A nanobody against ribosomal protein S30

The surface this nanobody covers is mostly helical, with small and aromatic side chains lying among charged ones. It belongs to the 30S ribosomal protein S30 of an unclassified gammaproteobacterium. Nothing here has been tested at the bench, and all structures and effects on binding come from computation.

Target sequence: MLIAIQSRGFSLTPALRAYVQNRLGFTLTRGADRVRRIDVRLSDVNGPRGGDDKRCLIVVKLQGLANVVIEDTQSDLYTAIDRAAARAGRTLKRRLTLLTTVRRSNSVPHVDQGAAGL

Starting nanobody: EVQLQASGGGLVQAGGSLRLSCAASRSLSSLLFVGWYRQAPGKQRELVASISFKGITDYPDSVKGRFAISRDNAENTVYLQMNSLKPEDTAVYYCNTFDFSGQNFWGQGTQVTVSS

Backbone model:
Amino acid sequence: MLIAIQSRGFSLTPALRAYVQNRLGFTLTRGADRVRRIDVRLSDVNGPRGGDDKRCLIVVKLQGLANVVIEDTQSDLYTAIDRAAARAGRTLKRRLTLLTTVRRSNSVPHVDQGAAGL
Amino acid sequence: EVQLQASGGGLVQAGGSLRLSCAASRSLSSLLFVGWYRQAPGKQRELVASISFKGITDYPDSVKGRFAISRDNAENTVYLQMNSLKPEDTAVYYCNTFDFSGQNFWGQGTQVTVSS
């Protein structure tokens, strides 16, 4: 599984790279057979409010499915990474579960509508 | 510089438990995360647990629900509780950390052997 990390407005330090790889290495391995790559973009967003100006964007590129796109903005970059990674993992798990359910439903001809005789 | 000292390995029967310790020479609050890795003979080293400076824990599916990582800040020690051990958990276990400057530090390995 390839994780590509970019930063804008600051240097991608060895600590940030290590943290992103650690958090994503666990969080997203559940779908490893369908995950082609993960792109992570870290930025320092100068909003007029200040405070919540560290952004983490995660794009999980899937084989045969639409991408999972998560972004989170916080006052602390490590917190933005934590929250974005957790949300990406939950969204990926949910999407893979729905795919399994839809595939099973579509591949079996309907003989009845369940226990229609009630 | 951070020195890590791993201990607590041993021989145990399948279904048993062990608790590994990783004592750090520096306050745990100065460490970005602490991870436990394992390496079986002829296999690649794999990460089996981590705990971040914020206390967030992560595990791969192969050990999830059986392994638990924790911190004791007063003793500068990270623990790995390993329950329901299986022969495939047999490996040399290492602790590893990064500090906030991005420097990487490894402890010496401790052998865990799970007999069938």

Numbering runs sequentially along each chain, without an antibody scheme. One target helix presents Ala15, Ala18, Tyr19, Asn22, Arg23 and Phe26, and another presents Tyr78, Thr79 and Asp82, with Asp76 in the adjoining loop. Each round changes the binder, starting from the parent, meaning the best design so far.

Round 1 makes S52K and F53Y in CDR2, and the predicted grip on the target loosens sharply. Binder Ser52 lay against target Tyr19, whereas the lysine reaches Tyr78, Thr79 and Asp82 in a different pose. Position 53 loses its hold on target Tyr19 and Tyr78. A new salt bridge to Asp82 apparently cannot make up for the rearrangement.

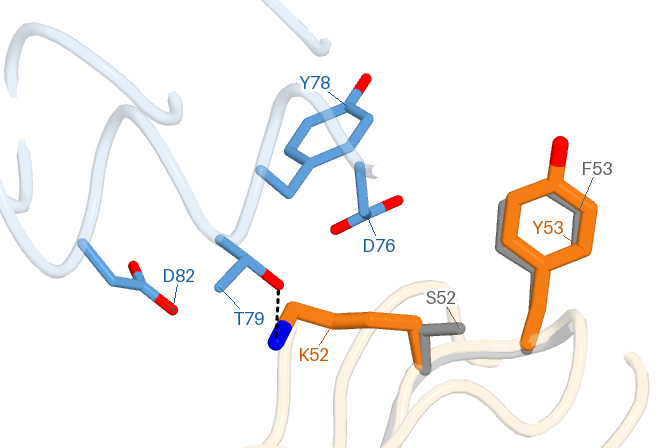
S52K and F53Y near target Asp76, Tyr78, Thr79 and Asp82, with old side chains gray, new ones orange and target residues blue. Only one of the repeated predictions is pictured each time, with dashes for its possible hydrogen bonds; the text counts only contacts that most of the models share.

For F100A with G102L, in round 2, predicted binding is much lower. These CDR3 positions only grazed the target around Pro14 and Ala15. The variant cannot be placed reliably, so no new contacts explain the loss.

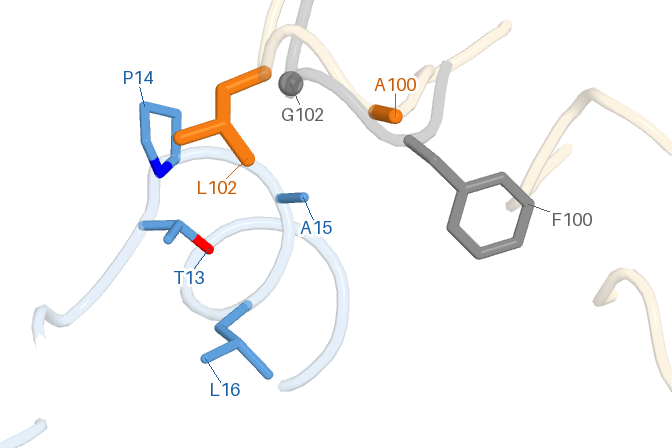
F100A and G102L beside target Pro14, Ala15 and Leu16.

In round 3, the K54R and F98V variant is predicted to outperform the parent. In CDR2, arginine keeps the lysine's contact with target Tyr78 and Thr79 but moves the salt bridge from Asp76 to Asp82. Its broad, charged tip plausibly suits this acidic patch. In CDR3, valine makes less contact with target Ala18 than phenylalanine did. Neither change can be credited alone, and both carry forward.

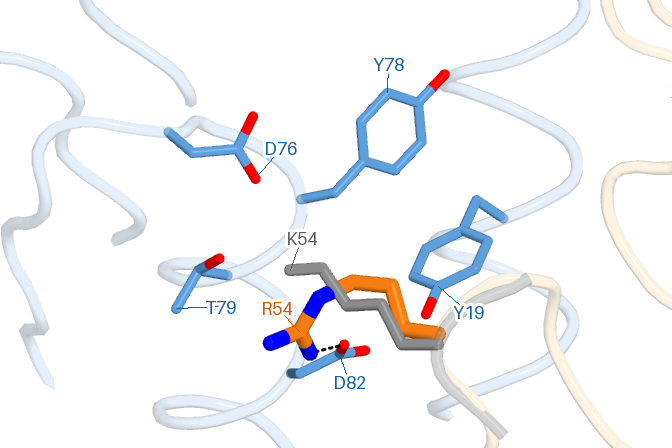
K54R among target Tyr19, Asp76, Tyr78, Thr79 and Asp82.

If R54T and D99S are made, as in round 4, binding is likely to be far poorer. No dependable pose emerges. Binder Asp99 only skimmed target Ala15, so the likelier cause is the threonine, which is too short and uncharged to replace the bridge to target Asp82.

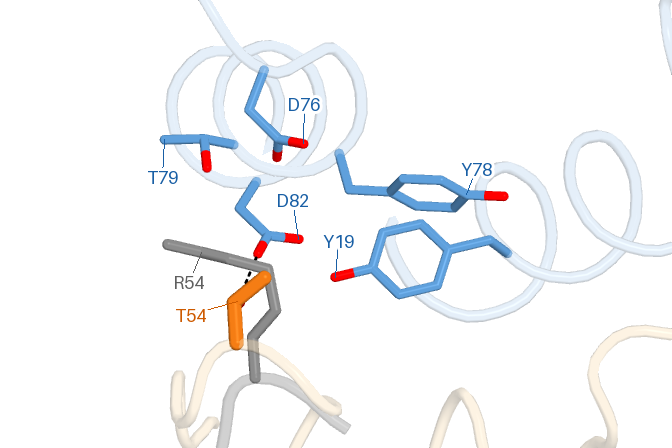
R54T with target Asp76, Tyr78, Thr79 and Asp82.

Round 5 combines L32V, S101K and N104Q, which on this prediction make binding stronger. The shorter valine in CDR1 keeps target Ala15 and Tyr19 and gives up Tyr78. In CDR3, position 101 still just brushes target Pro14, and 104 still has no stable contact. Elsewhere, binder Arg54 gains Tyr19 and a bridge to Asp76, Phe100 settles against Ala15, and Phe33 leaves Tyr19. The benefit may therefore be indirect. All three changes are kept.

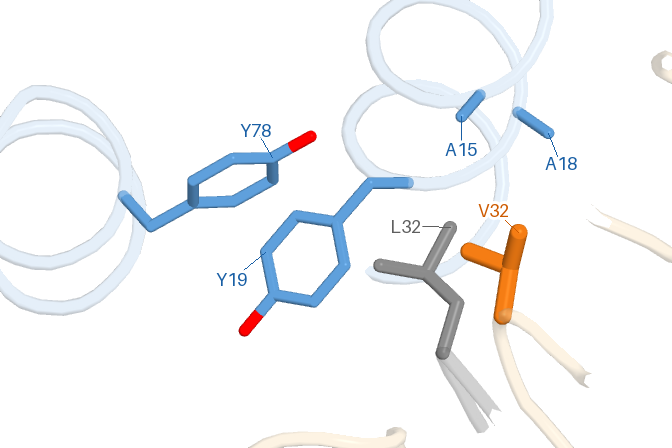
L32V beside target Ala15, Ala18, Tyr19 and Tyr78.

Round 6 introduces F33L and S50I, and the modelled grip weakens greatly. Leucine in CDR1 trades target Ala18 for Tyr19. Isoleucine in CDR2 still touches target Asn22 and Phe26, but has no hydroxyl to keep the serine's hydrogen bond to Asn22. Binder Asp58 also loses its salt bridge to target Arg23, so lost polar pairings may contribute.

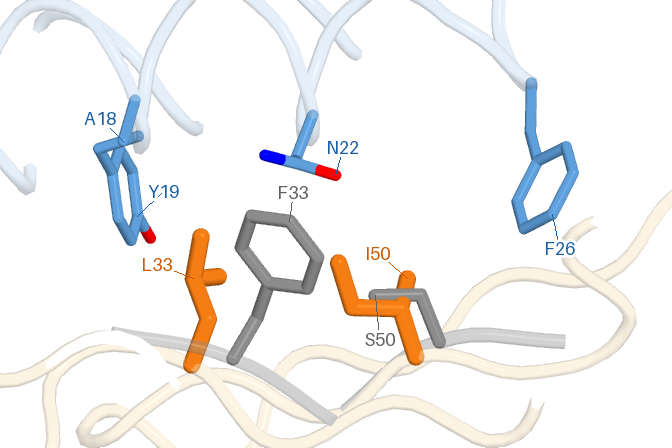
F33L and S50I facing target Ala18, Tyr19, Asn22 and Phe26.

With F33L, F53L and D58N in round 7, computed binding falls steeply. No trustworthy pose remains. The changes remove the binder's rings from target Ala18 and Asn22 and from Tyr19 and Tyr78, along with the charge facing Arg23. Any of these losses could matter.

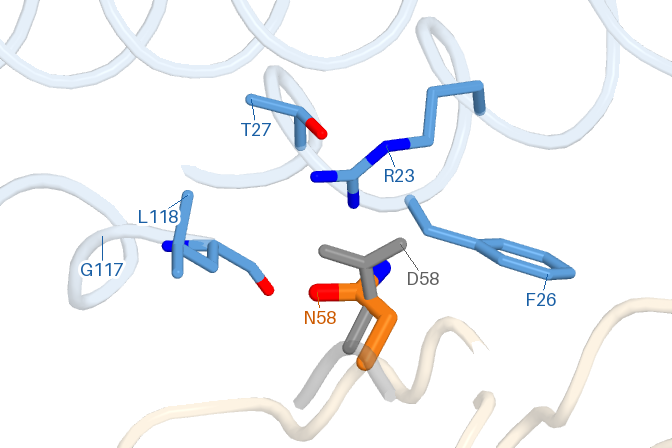
D58N near target Arg23, Phe26 and Thr27.

Round 8 tries S52Y, which is predicted to do better than the parent. The serine touched and hydrogen-bonded to target Tyr19. Tyrosine spans Tyr19, Asn22 and Arg23, hydrogen-bonding to Asn22 and to the backbone at Asn22 and Arg23. A ring with a polar tip seems to suit this stretch of helix, covering surface while pairing with its polar groups. This variant becomes the parent.

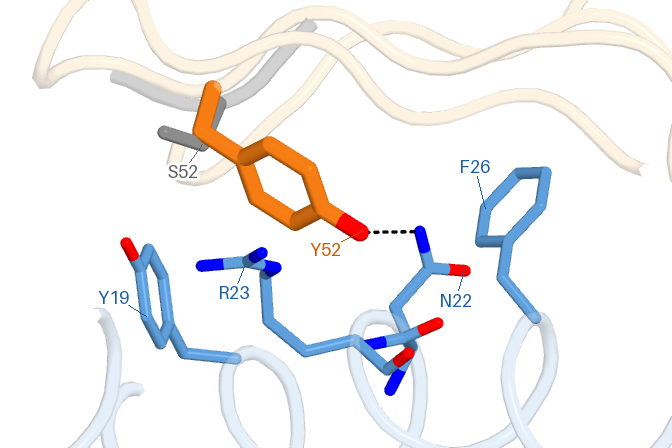
S52Y against target Tyr19, Asn22, Arg23 and Phe26.

With D58G, in round 9, binding is likely to be poorer. This CDR2 aspartate rested on target Arg23 and Phe26 and formed a salt bridge with the arginine. Glycine keeps only a faint touch on Phe26. As the sole change, it suggests that the acidic side chain contributes to the interface.

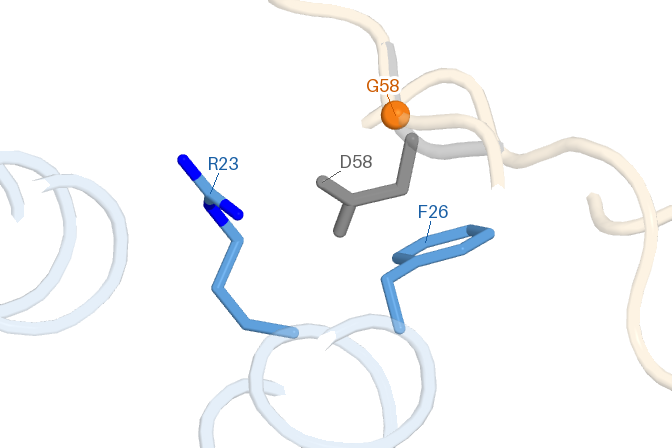
D58G opposite target Arg23 and Phe26.

Round 10 pairs F53Y with D58G, which would make predicted binding much weaker. The bridge to target Arg23 disappears again, while binder Tyr53 still meets Tyr19 and Tyr78. The drop exceeds that of D58G alone, so the added hydroxyl appears costly, at least in this combination, though its own contacts do not show why.

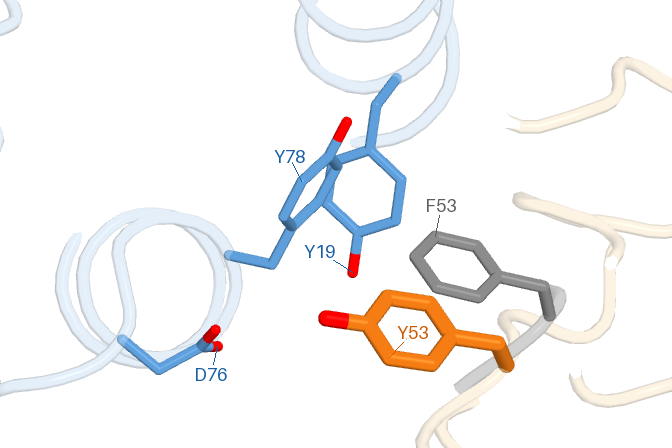
F53Y beside target Tyr19, Asp76 and Tyr78.

Under V98I and G102F, in round 11, the predicted hold slackens considerably. Binder Phe102 reaches target Leu16, Tyr19, Leu77 and Tyr78, where glycine only grazed Pro14, and position 98 moves from Ala18 to Tyr19. The pose shifts, and binder Phe33 loses Ala18 and Asn22. The new hydrophobic contacts seem to come at the expense of established ones.

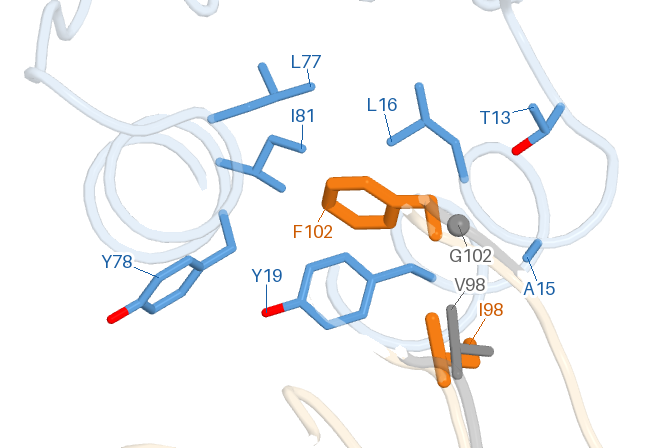
V98I and G102F near target Ala15, Leu16, Tyr19, Leu77 and Tyr78.

For G102L alone, in round 12, expected binding is far lower. Leucine adds contact with target Pro14 and Ala18, so the contacts do not explain the loss. CDR3 may need glycine's flexibility or small size here, which would also fit rounds 2 and 11.

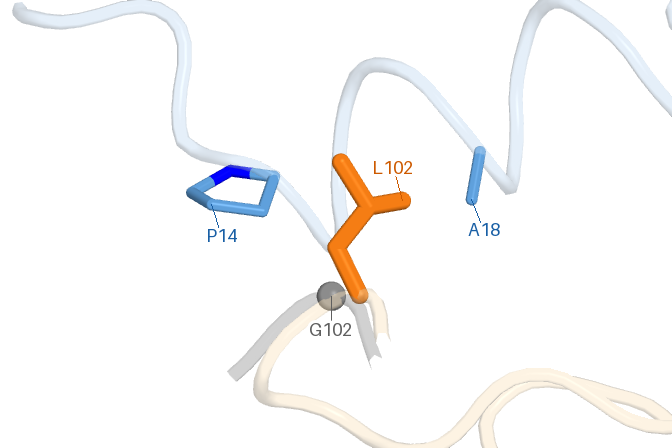
G102L next to target Pro14 and Ala18.

In round 13, the F53N, D58E and Y59W variant is predicted to fall short of the parent. Glutamate preserves the bridge to target Arg23, and tryptophan, like the tyrosine before it in CDR2, makes only glancing contact. Asparagine lets go of target Tyr19 and Tyr78, making the lost ring the likeliest cause.

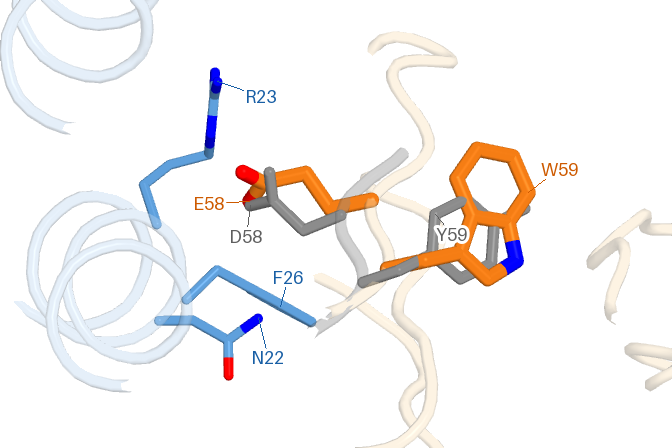
D58E and Y59W near target Asn22, Arg23 and Phe26.

If F53G, R54L and F100H are made, in round 14, binding is likely to suffer badly. The model finds no convincing pose. Gone are the binder's phenylalanines against target Tyr19, Tyr78 and Ala15, and the arginine that by now bridges both Asp76 and Asp82. As in round 4, losing that charge is a plausible contributor.

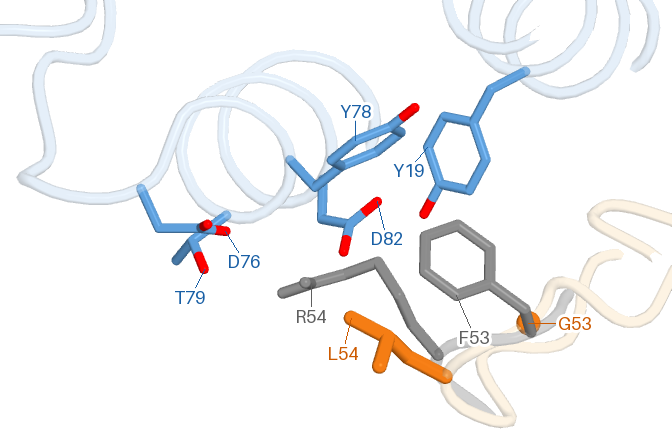
F53G and R54L with target Tyr19, Asp76, Tyr78 and Asp82.

Round 15 makes V32L, Y52N and D58G, and binding is computed to be much weaker. Leucine regains target Tyr78, but asparagine holds only Tyr19, giving up Asn22 and Arg23. With the salt bridge from position 58 also gone, Arg23 loses both partners, which probably accounts for part of the drop.

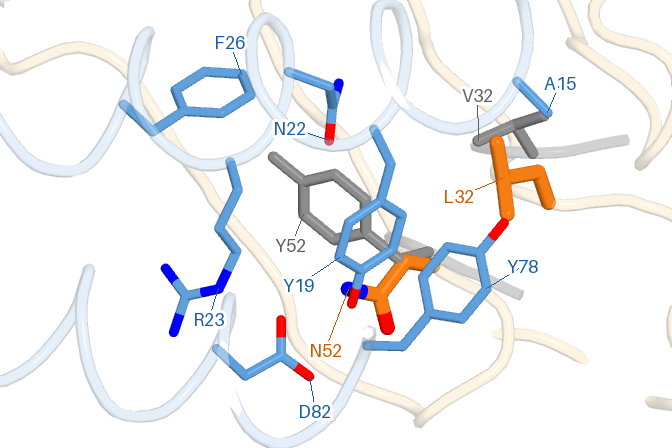
V32L and Y52N facing target Ala15, Tyr19, Asn22, Arg23 and Tyr78.

With F100Y, in round 16, the predicted grip neither tightens nor loosens appreciably. Either ring rests on target Ala15, and the hydroxyl finds no partner on the target. The parent stays.

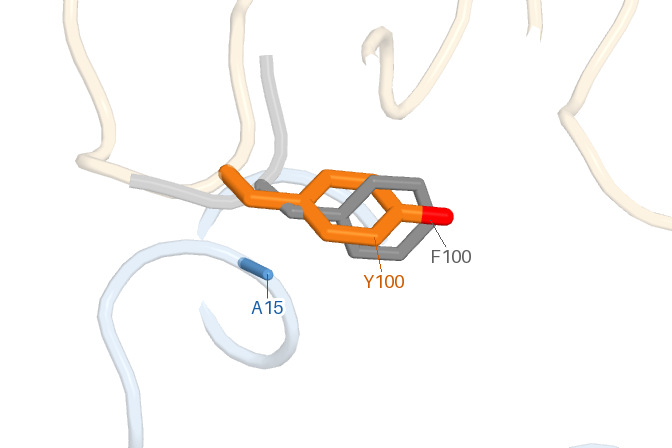
F100Y beside target Ala15.

For S50D, in round 17, modelled binding is far lower. Aspartate retains the serine's hydrogen bond to target Asn22 and its contact with Phe26, but binder Tyr52 loses a hydrogen bond to Asn22. A charge may be costly to bury here, and it may disturb that shared network.

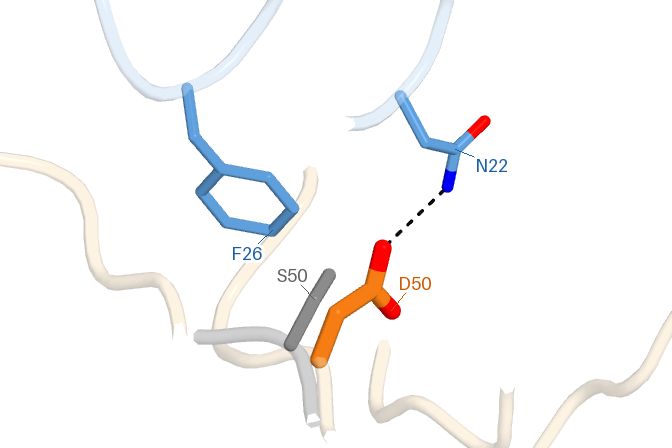
S50D with target Asn22 and Phe26.

The best design is the one from round 8, carrying L32V, S52Y, K54R, F98V, S101K and N104Q. It is predicted to bind far better than the start, with a confidently modelled interface.

Final nanobody: EVQLQASGGGLVQAGGSLRLSCAASRSLSSLVFVGWYRQAPGKQRELVASIYFRGITDYPDSVKGRFAISRDNAENTVYLQMNSLKPEDTAVYYCNTVDFKGQQFWGQGTQVTVSS

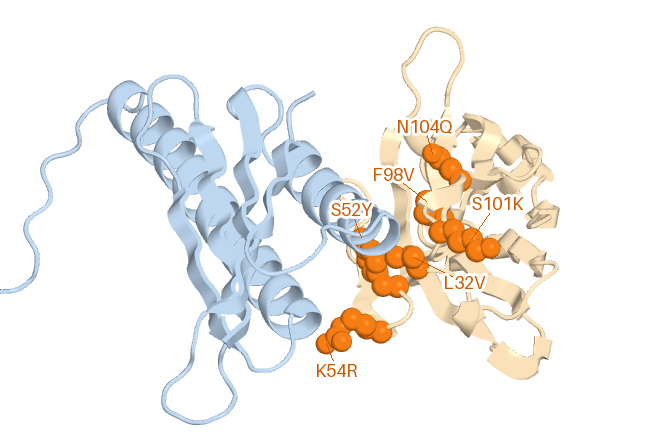
The final complex, with the target pale blue, the binder pale orange and side chains that differ from the start as orange spheres.

The predictions favor an interface carried mainly by CDR2. The binder does best with a small, neutral hydrogen-bonding residue at 50 for target Asn22, tyrosine at 52 along Tyr19, Asn22 and Arg23, and phenylalanine at 53 against Tyr19 and Tyr78. They also favor matched charges, with arginine at 54 for target Asp76 and Asp82 and an acid at 58 for Arg23. Around target Ala15 and Ala18, the preferred design has valines at 32 and 98 and phenylalanine at 33, though none was tested alone, and either phenylalanine or tyrosine serves at 100. The predictions argue against bulk at 102, a negative charge at 50, a hydroxyl on the ring at 53, and removing either charge at 54 or 58.